Binder design against a DUF3263 domain-containing protein, worked through as questions

Target, a DUF3263 domain-containing protein from Actinoalloteichus: MTTAWPPDDPEEQVAAVRFATSWWRYPGSLEQAARERYGVTGARFWQGINSLITERHVMAALPNECNRLLRLRDRRRVARTRRRGGYRDCG
Starting nanobody, the first parent, numbered sequentially along the chain: QVQLVESGGGLVQAGGSLKVSCAASGRTSSDDDYAWFRQAPGKEREFVSGIRWDGSTHYADSVKGRFTISRDNTKNTVSLQMDSLKPEDTAVYYCAAWVIYTPADGLLNSSIYWGQGTQVTVSS

Structure prediction before any mutation:
């Protein structure tokens, strides 16, 4: 069977985020490459990546990549919250 | 979704120069990454050059120093200036875009979009 996903080893956690953000190395499908390397579906792969980008040591190793991904994730979350809170403030 | 259209391919003599361009349309963002790949007859598609959202660039060793990637976010175009061309640079050149998005569940995902390619032929 495959190793645990996301990986337990801190250096392998960094490697996984670098793998996800190095899309140009996988000209066919990142999802297929992730299945071959980590043994997980595309959805499960990204669920793991979402958890890893908040780890302190991953952020320290890949600050630009992690901050980019967090910014994009937070943009979606903020938009959902703003829709409820900002309506009819000046009518 | 994103549509990519390459242009600028053609026939050029060895030592010459050529510029290929990629026009992006649809749900594009300044946070997207772009790259050029190429595929020669009988070979696997290979990475040529990439440009990230932050402007940083990457090149395959075989083209470093000869090719220059650039992007214009206002025109949504990505260009590859190819100098000192060699016969081994002959290939179909593909533009690719990596788009990160957040589906309704709030988790990150990504998609890669490809153009149809433009032929570059370098003669001896």
């Amino acid at each position: 069977m495959t190793t645990a996903w996301p990986p337990d080893d801190p250096e392998e956690q960094v490697a996984a985020v670098r793998f996800a953000t190095s899309w140009w190395r996988y000209p066919g499908s990142l999802e297929q490459a992730a299945r071959e390397r980590y043994g997980v579906t595309g959805a499960r792969f990204w669920q793991g990546i979402n958890s890893l980008i908040t780890e302190r040591h991953v952020m320290a190793a890949l600050p630009n990549e992690c901050n980019r991904l967090l910014r994009l994730r937070d943009r979606r979350r903020v938009a959902r919250t703003r829709r409820r809170g900002g309506y009819r403030d000046c009518g | 979704q994103v549509q990519l259209v390459e242009s600028g391919g053609g026939l050029v003599q060895a030592g010459g120069s050529l510029k290929v361009s990629c026009a992006a349309s649809g749900r594009t963002s300044s946070d997207d990454d772009y790259a050029w790949f190429r595929q020669a007859p009988g070979k696997e598609r290979e990475f040529v050059s990439g440009i990230r959202w932050d402007g940083s660039t990457h090149y395959a060793d075989s083209v470093k120093g000869r090719f220059t990637i650039s992007r214009d976010n206002t025109k949504n175009t990505v260009s590859l200036q190819m100098d000192s061309l060699k016969p081994e640079d002959t290939a179909v050149y593909y533009c690719a875009a990596w788009v990160i998005y957040t589906p309704a569940d709030g988790l990150l995902n990504s998609s890669i979009y490809w153009g149809q390619g433009t032929q570059v032929t370098v003669s001896s």
Every structure and every binding outcome below is computed; none has been measured.

1. Problem: If W98F were the only difference from the parent, would binding remain the same? Position 98 is in CDR3.
Solution: Yes, it is predicted to remain about the same, so the parent stays. The binder's W98 packs against the target's A20, T21, W23 and W46. F98 keeps W23 and picks up L30, but loses the other three. Phenylalanine is smaller yet still aromatic, which probably lets it hold the tryptophan that matters here.

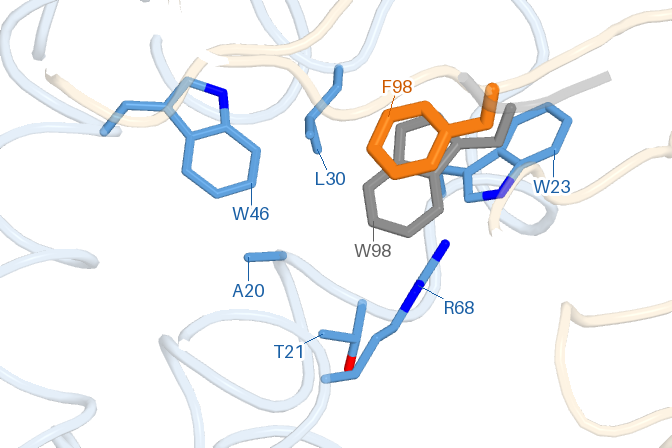
Close-up of W98F, with the old side chain gray, the new one orange and target residues A20, T21, W23, L30, W46 and R68 blue. Here and below, any dashes link polar atoms that lie close in one sampled model; only those that persist from model to model count as bonds in the text.

2. Problem: Before I put N109D on the order sheet, tell me: does it hurt binding to the target? N109 is a CDR3 residue resting on the target's W46.
Solution: No, it's predicted to be essentially neutral, and the parent is unchanged. D109 has only a marginal contact with W46, and the neighboring L108 loses its contacts with the target's N50. Elsewhere the binder's S29 gains a hydrogen bond to R75, and W53 packs against E65. These gains and losses may roughly cancel.

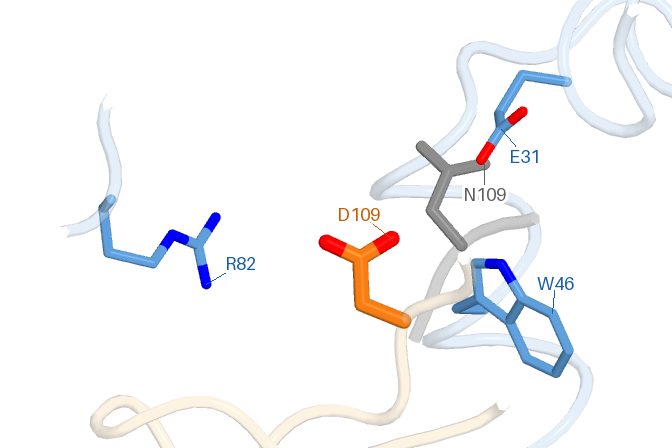
Close-up of N109D, with target residues E31, W46 and R82.

3. Problem: Quick sanity check on D33E/A96T/L108V, one edit in CDR1 and two in CDR3: gain, loss, or wash?
Solution: Wash, by prediction; the parent holds. E33 keeps the acid, and with it the hydrogen bond to the target's W23 and the salt bridge with R68. T96 nearly loses its touch on W23. V108, a shorter side chain than leucine, still reaches W46, N50 and R73 but gives up L69 and L72. Keeping the negative charge at 33 probably helps the trio break even, though the edits were not tested separately.

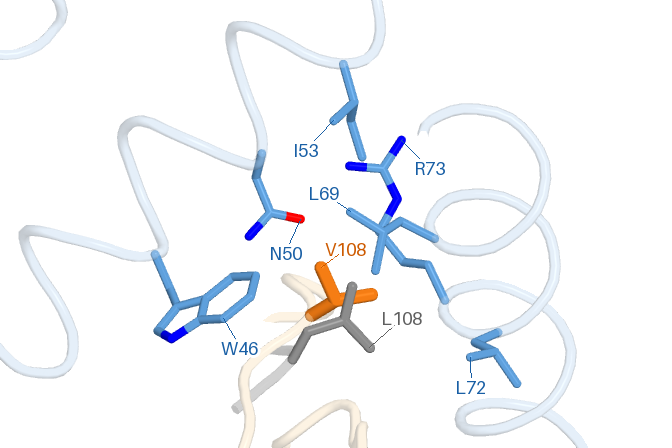
Close-up of L108V, with target residues W46, N50, I53, L69, L72 and R73.

4. Problem: What consequence does I100F/T102I/L108M have for the binding of the binder to the target? All three sit in CDR3. In the parent, I100 packs on the target's R68, L69 and L72, T102 lies against R76, and L108 fills a patch formed by W46, N50, L69, L72 and R73.
Solution: Binding is predicted to become weaker, and the parent stays. The model no longer settles on a reliable placement for this variant, so there are no new contacts to read. Three side chains change size or polarity at once, and the result cannot be pinned on any one of them.

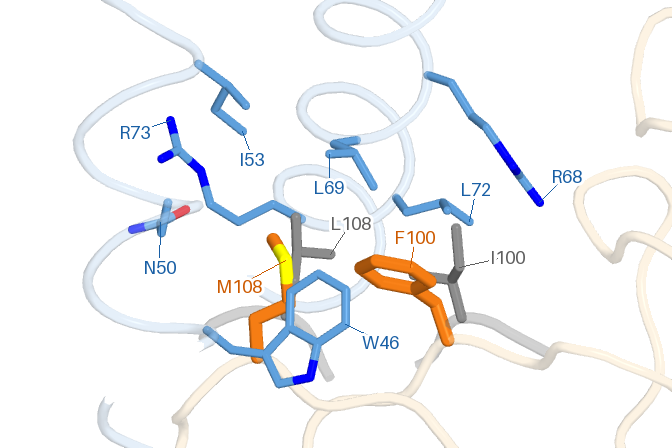
Close-up of L108M and I100F, with target residues W46, N50, I53, R68, L69, L72 and R73.

5. Problem: Answer with up, down, or flat: how does the L108I/N109H variant affect binding? The two residues are neighbors in CDR3.
Solution: Flat, as predicted, so the same parent goes on. I108 keeps the target's W46, L69, L72 and R73, and its backbone still hydrogen-bonds to N50. H109 only grazes A43 and W46, where N109 had packed on W46. Isoleucine is as greasy as leucine, which probably explains why the patch survives.

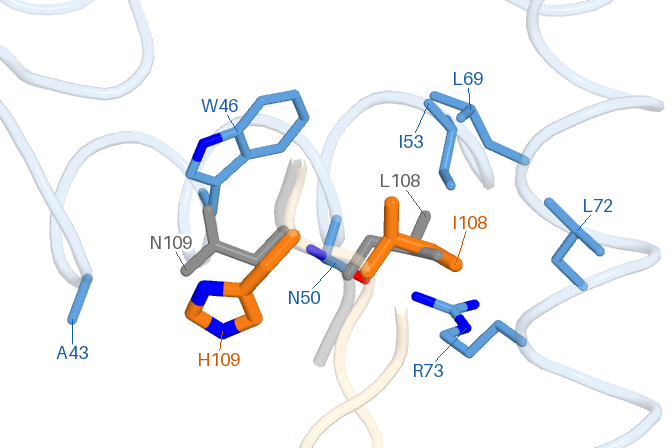
Close-up of L108I and N109H, with target residues A43, W46, N50, I53, L69, L72 and R73.

6. Problem: What verdict would you give L108I, now on its own, for binding the target?
Solution: Neutral; predicted binding is flat, and the parent is kept. I108 still packs on the target's W46, L69 and R73 and keeps its backbone hydrogen bond to N50, while the contact with L72 goes. One greasy, branched side chain has replaced another of the same size, so a small effect is what one would expect.

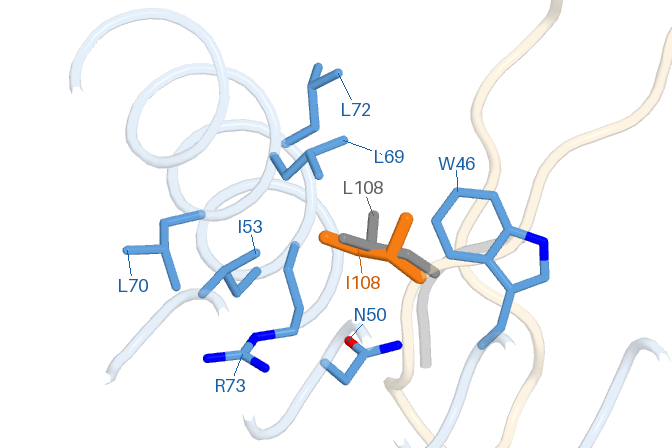
Close-up of L108I, with target residues W46, N50, I53, L69, L70, L72 and R73.

7. Problem: If A35Y/G106R were the only difference from the parent, would binding remain the same? A35 is a small CDR1 residue against the target's W23; G106, in CDR3, barely meets R73.
Solution: No, it would increase, and by a large predicted margin. This variant becomes the new parent. Y35 now packs on both W23 and W24 of the target. R106 makes a backbone hydrogen bond to N50 and a salt bridge with D74, although its positive charge also sits close to R73 and R77. D33 loses its contacts with W23 along the way. An aromatic ring beside two tryptophans is a likely contributor, but the pair was tested together and the credit cannot be divided.

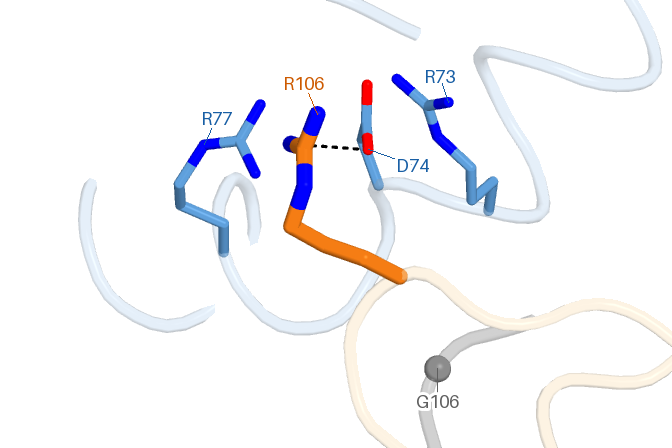
Close-up of G106R, with target residues R73, D74 and R77.

8. Problem: Before I put D31N/S110G on the order sheet, tell me: does it hurt binding to the target? D31 is in CDR1, S110 in CDR3.
Solution: Yes, predicted binding suffers badly, and the parent stays. D31 forms salt bridges with the target's R71 and R75. N31 keeps the backbone hydrogen bond to R68 and the packing on L72, but has no charge to offer those arginines. At 110, the serine's packing on W46 is lost, though G110 still hydrogen-bonds to W46 through its backbone. The lost charge probably matters, but S110G may share the blame.

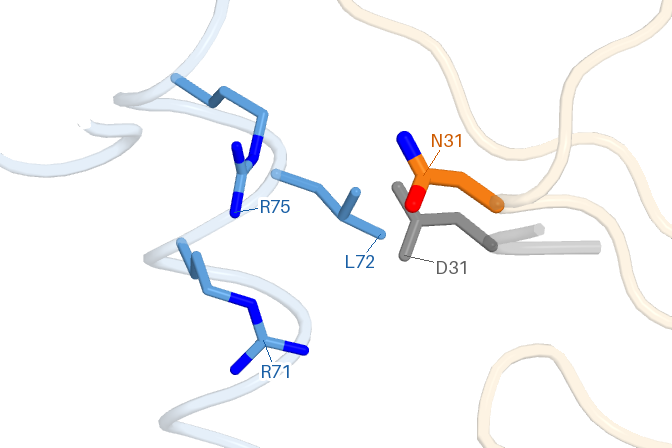
Close-up of D31N, with target residues R71, L72 and R75.

9. Problem: Quick sanity check on N109D, tried again, this time on the parent carrying Y35 and R106: gain, loss, or wash?
Solution: Loss, in the prediction, so the parent is retained. Position 109 itself hardly changes, since both N109 and D109 only brush the target's W46. The differences lie nearby: R106 loses its backbone hydrogen bond to N50, D105 loses a salt bridge with R80, and L108 lets go of L69. The same edit was neutral on the starting design, so its effect seems to depend on the surrounding loop.

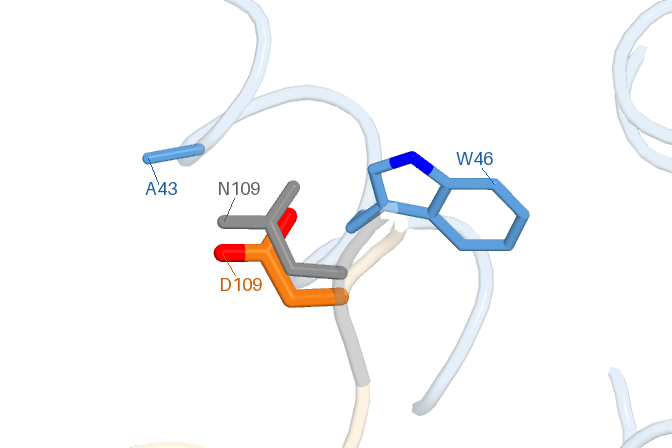
Close-up of N109D in the newer parent, with target residues A43 and W46.

10. Problem: What consequence does D31S/D54E/N109S have for the binding of the binder to the target? The edits fall in CDR1, CDR2 and CDR3 in turn.
Solution: Binding is predicted to become much weaker; the parent is not replaced. S31 keeps only its backbone hydrogen bond to the target's R68, losing the salt bridges with R71 and R75 and the packing on L72. E54 no longer holds the hydrogen bond that D54 made to N64, and S109 still just skims W46. Loss of the acid at 31 is a plausible main cause, but three edits came at once.

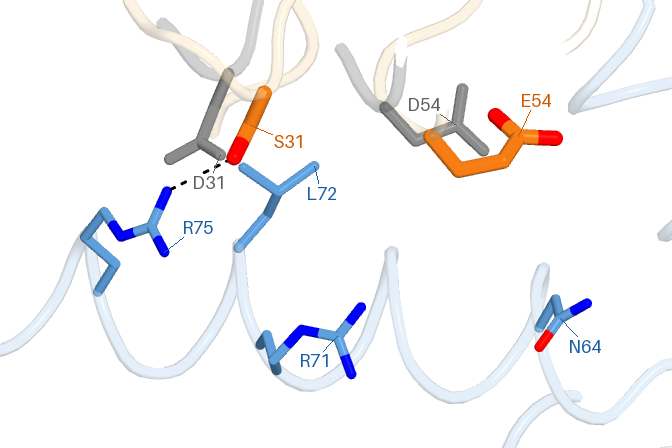
Close-up of D31S and D54E, with target residues N64, R71, L72 and R75.

11. Problem: Answer with up, down, or flat: how does the W98M/R106G variant affect binding? Both positions are in CDR3, and the second edit restores the original glycine.
Solution: Down, by prediction, and the parent remains. W98 had packed on the target's T21, W23, L30 and W46; M98 keeps W23 alone. G106 gives up the backbone hydrogen bond to N50 and the salt bridge with D74. Methionine has no ring to set against a tryptophan, and glycine has no charge, so either edit could be costing affinity in the model.

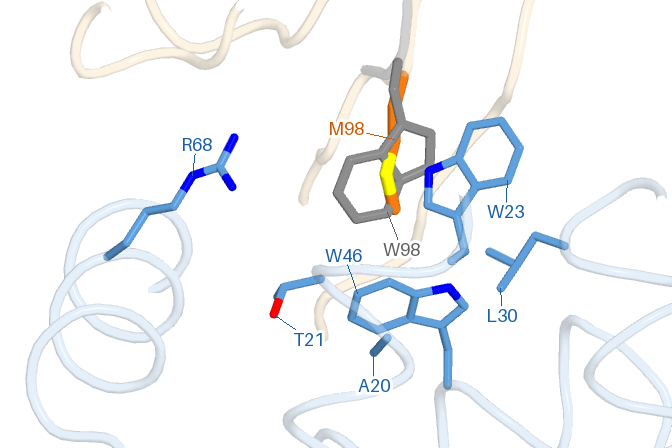
Close-up of W98M, with target residues A20, T21, W23, L30, W46 and R68.

12. Problem: What verdict would you give R52L/W98F/T102S for binding the target? R52 is in CDR2; the other two are in CDR3.
Solution: Favourable; predicted binding goes up, and the variant becomes the parent. R52 had sat near the target's R68, positive against positive, and L52 removes that clash of charge. F98 keeps W23 and L30. S102 still packs on R73 and adds a side-chain hydrogen bond to that residue's backbone. Relief of the repulsion is a reasonable guess at part of the gain, but the three edits were not separated.

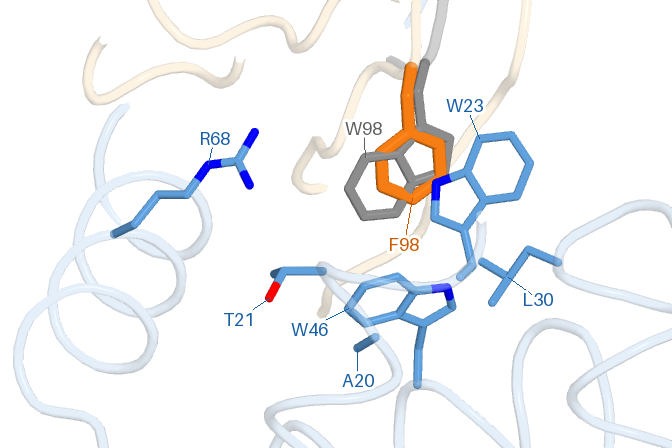
Close-up of W98F in the newer parent, with target residues A20, T21, W23, L30, W46 and R68.

13. Problem: If L108V/I112F were the only difference from the parent, would binding remain the same? Both are greasy CDR3 residues, L108 in its patch around W46 and I112 against W23.
Solution: No, it would decrease, and the predicted drop is large. The parent stands. The model finds no dependable placement, so the contacts cannot explain the loss. V108 was tolerated earlier alongside other edits, on a different parent, which leaves the bulkier F112 under suspicion but not convicted.

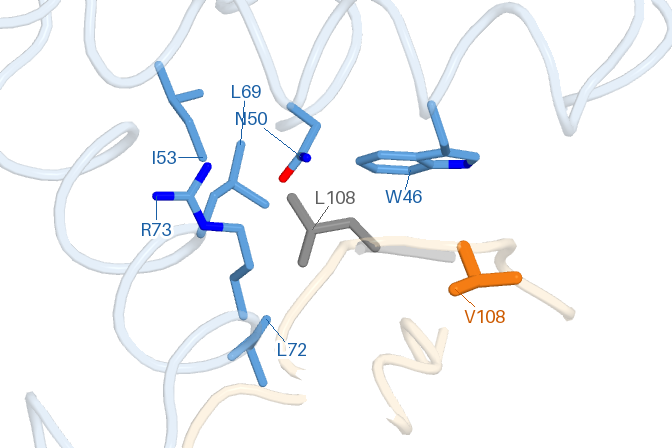
Close-up of L108V in the newer parent, with target residues W46, N50, I53, L69, L72 and R73.

14. Problem: Before I put L107E on the order sheet, tell me: does it hurt binding to the target? L107 is a CDR3 residue at the edge of the interface, just touching N50 and R73.
Solution: No, it's predicted to help, and E107 joins the parent. The listed contacts do not change: E107 touches the same two target residues just as lightly. A negative charge near a surface rich in arginine may be favorable even without a defined salt bridge, but that is an inference.

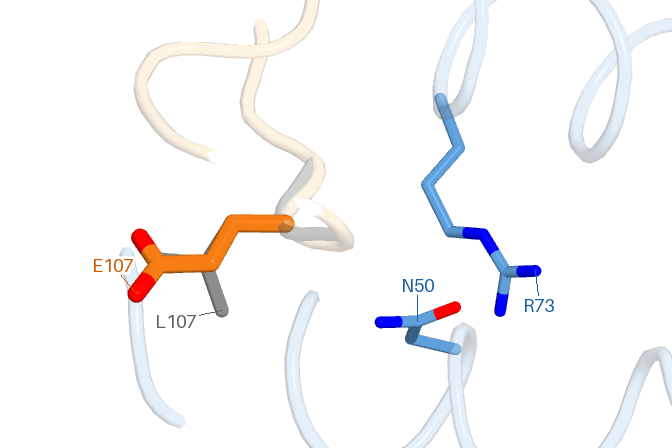
Close-up of L107E, with target residues N50 and R73.

15. Problem: Quick sanity check on D31I/F98M/S102N: gain, loss, or wash?
Solution: Loss, and a heavy one in the prediction; the parent is kept. I31 has no steady contact with the target, so the salt bridges with R71 and R75 vanish. M98 keeps W23 but drops L30. N102 retains the hydrogen bond to the backbone of R73 but no longer packs on R76. D32 forms a new salt bridge with R68, evidently not enough to compensate. Swapping an acid for a greasy side chain among arginines is the likeliest problem, though not an isolated one.

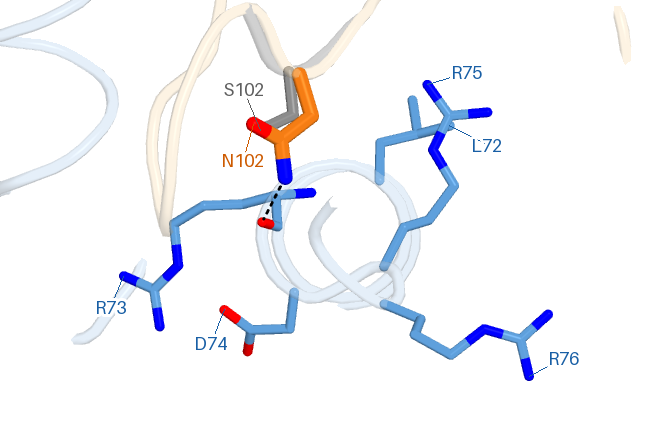
Close-up of S102N, with target residues L72, R73, D74, R75 and R76.

16. Problem: What consequence does D33T/R106Q have for the binding of the binder to the target? D33 is in CDR1, R106 in CDR3.
Solution: Binding is predicted to become weaker, so the parent stays. T33 loses the salt bridge that D33 made with the target's R68. D31 turns toward R68 instead, at the price of its own bridge to R75. Q106 keeps the backbone hydrogen bond to N50 and removes a positive charge near R73. The missing acid at 33 is the more likely culprit, since E33 had kept both the charge and the binding.

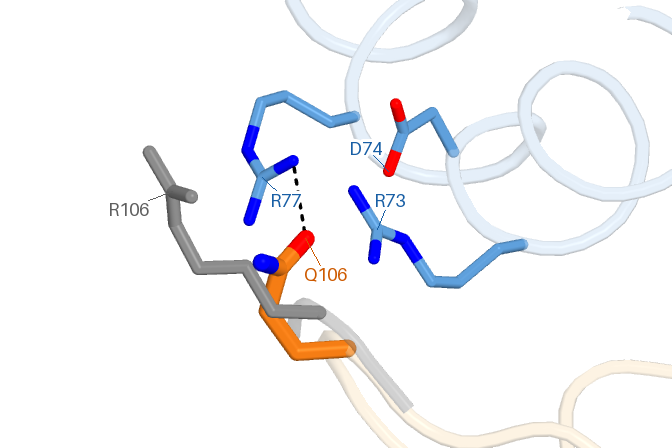
Close-up of R106Q, with target residues R73, D74 and R77.

17. Problem: Answer with up, down, or flat: how does the S102V/I112D variant affect binding? Both edits are in CDR3.
Solution: Down, and far down in the prediction; the parent is unchanged. V102 still packs on the target's R73 but cannot make the side-chain hydrogen bond that S102 made to its backbone. D112 leaves W23 and only brushes S29 and L30. Putting a charge where a greasy side chain met a tryptophan probably hurts, though the lost serine may add to it.

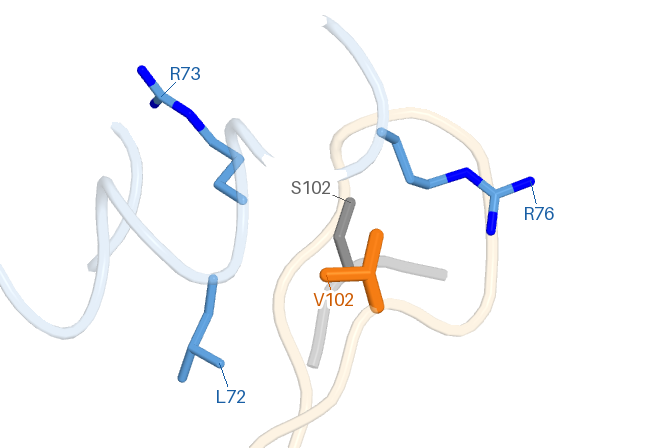
Close-up of S102V, with target residues L72, R73 and R76.

The best design overall is the parent that took in L107E. It differs from the start by R52L/A35Y/W98F/T102S/G106R/L107E and is predicted to bind far better.
Final design: QVQLVESGGGLVQAGGSLKVSCAASGRTSSDDDYYWFRQAPGKEREFVSGILWDGSTHYADSVKGRFTISRDNTKNTVSLQMDSLKPEDTAVYYCAAFVIYSPADRELNSSIYWGQGTQVTVSS

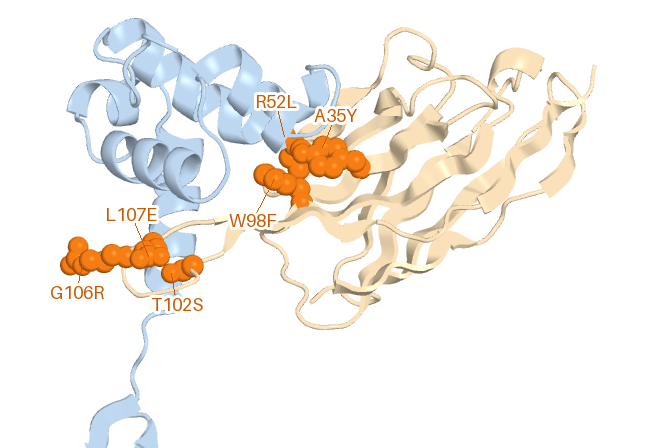
The whole final complex, with the target pale blue, the binder pale orange and the side chains that differ from the start shown as orange spheres.

What does this target want from a binder? The predictions favor acids facing its arginines. D31 meets R71 and R75, and every variant that replaced it fell far, though always with other edits alongside. Position 33 also seems to want an acid: glutamate was tolerated, threonine was not, again in combinations. Against the target's W23 and W24, the predictions favor aromatic side chains at 35 and 98; phenylalanine serves at 98, while methionine appeared only in losing variants. Position 108 wants a greasy side chain, and isoleucine can stand in for leucine. Position 112 is best left as isoleucine, and at 102 a small polar serine fits well. A glutamate at 107 is the one gain seen from a single edit. Avoid stripping negative charge from CDR1, placing a positive charge at 52 near R68, or burying a charge against W23. R106 is a more doubtful case, because it came in with Y35 and was only ever removed alongside another edit.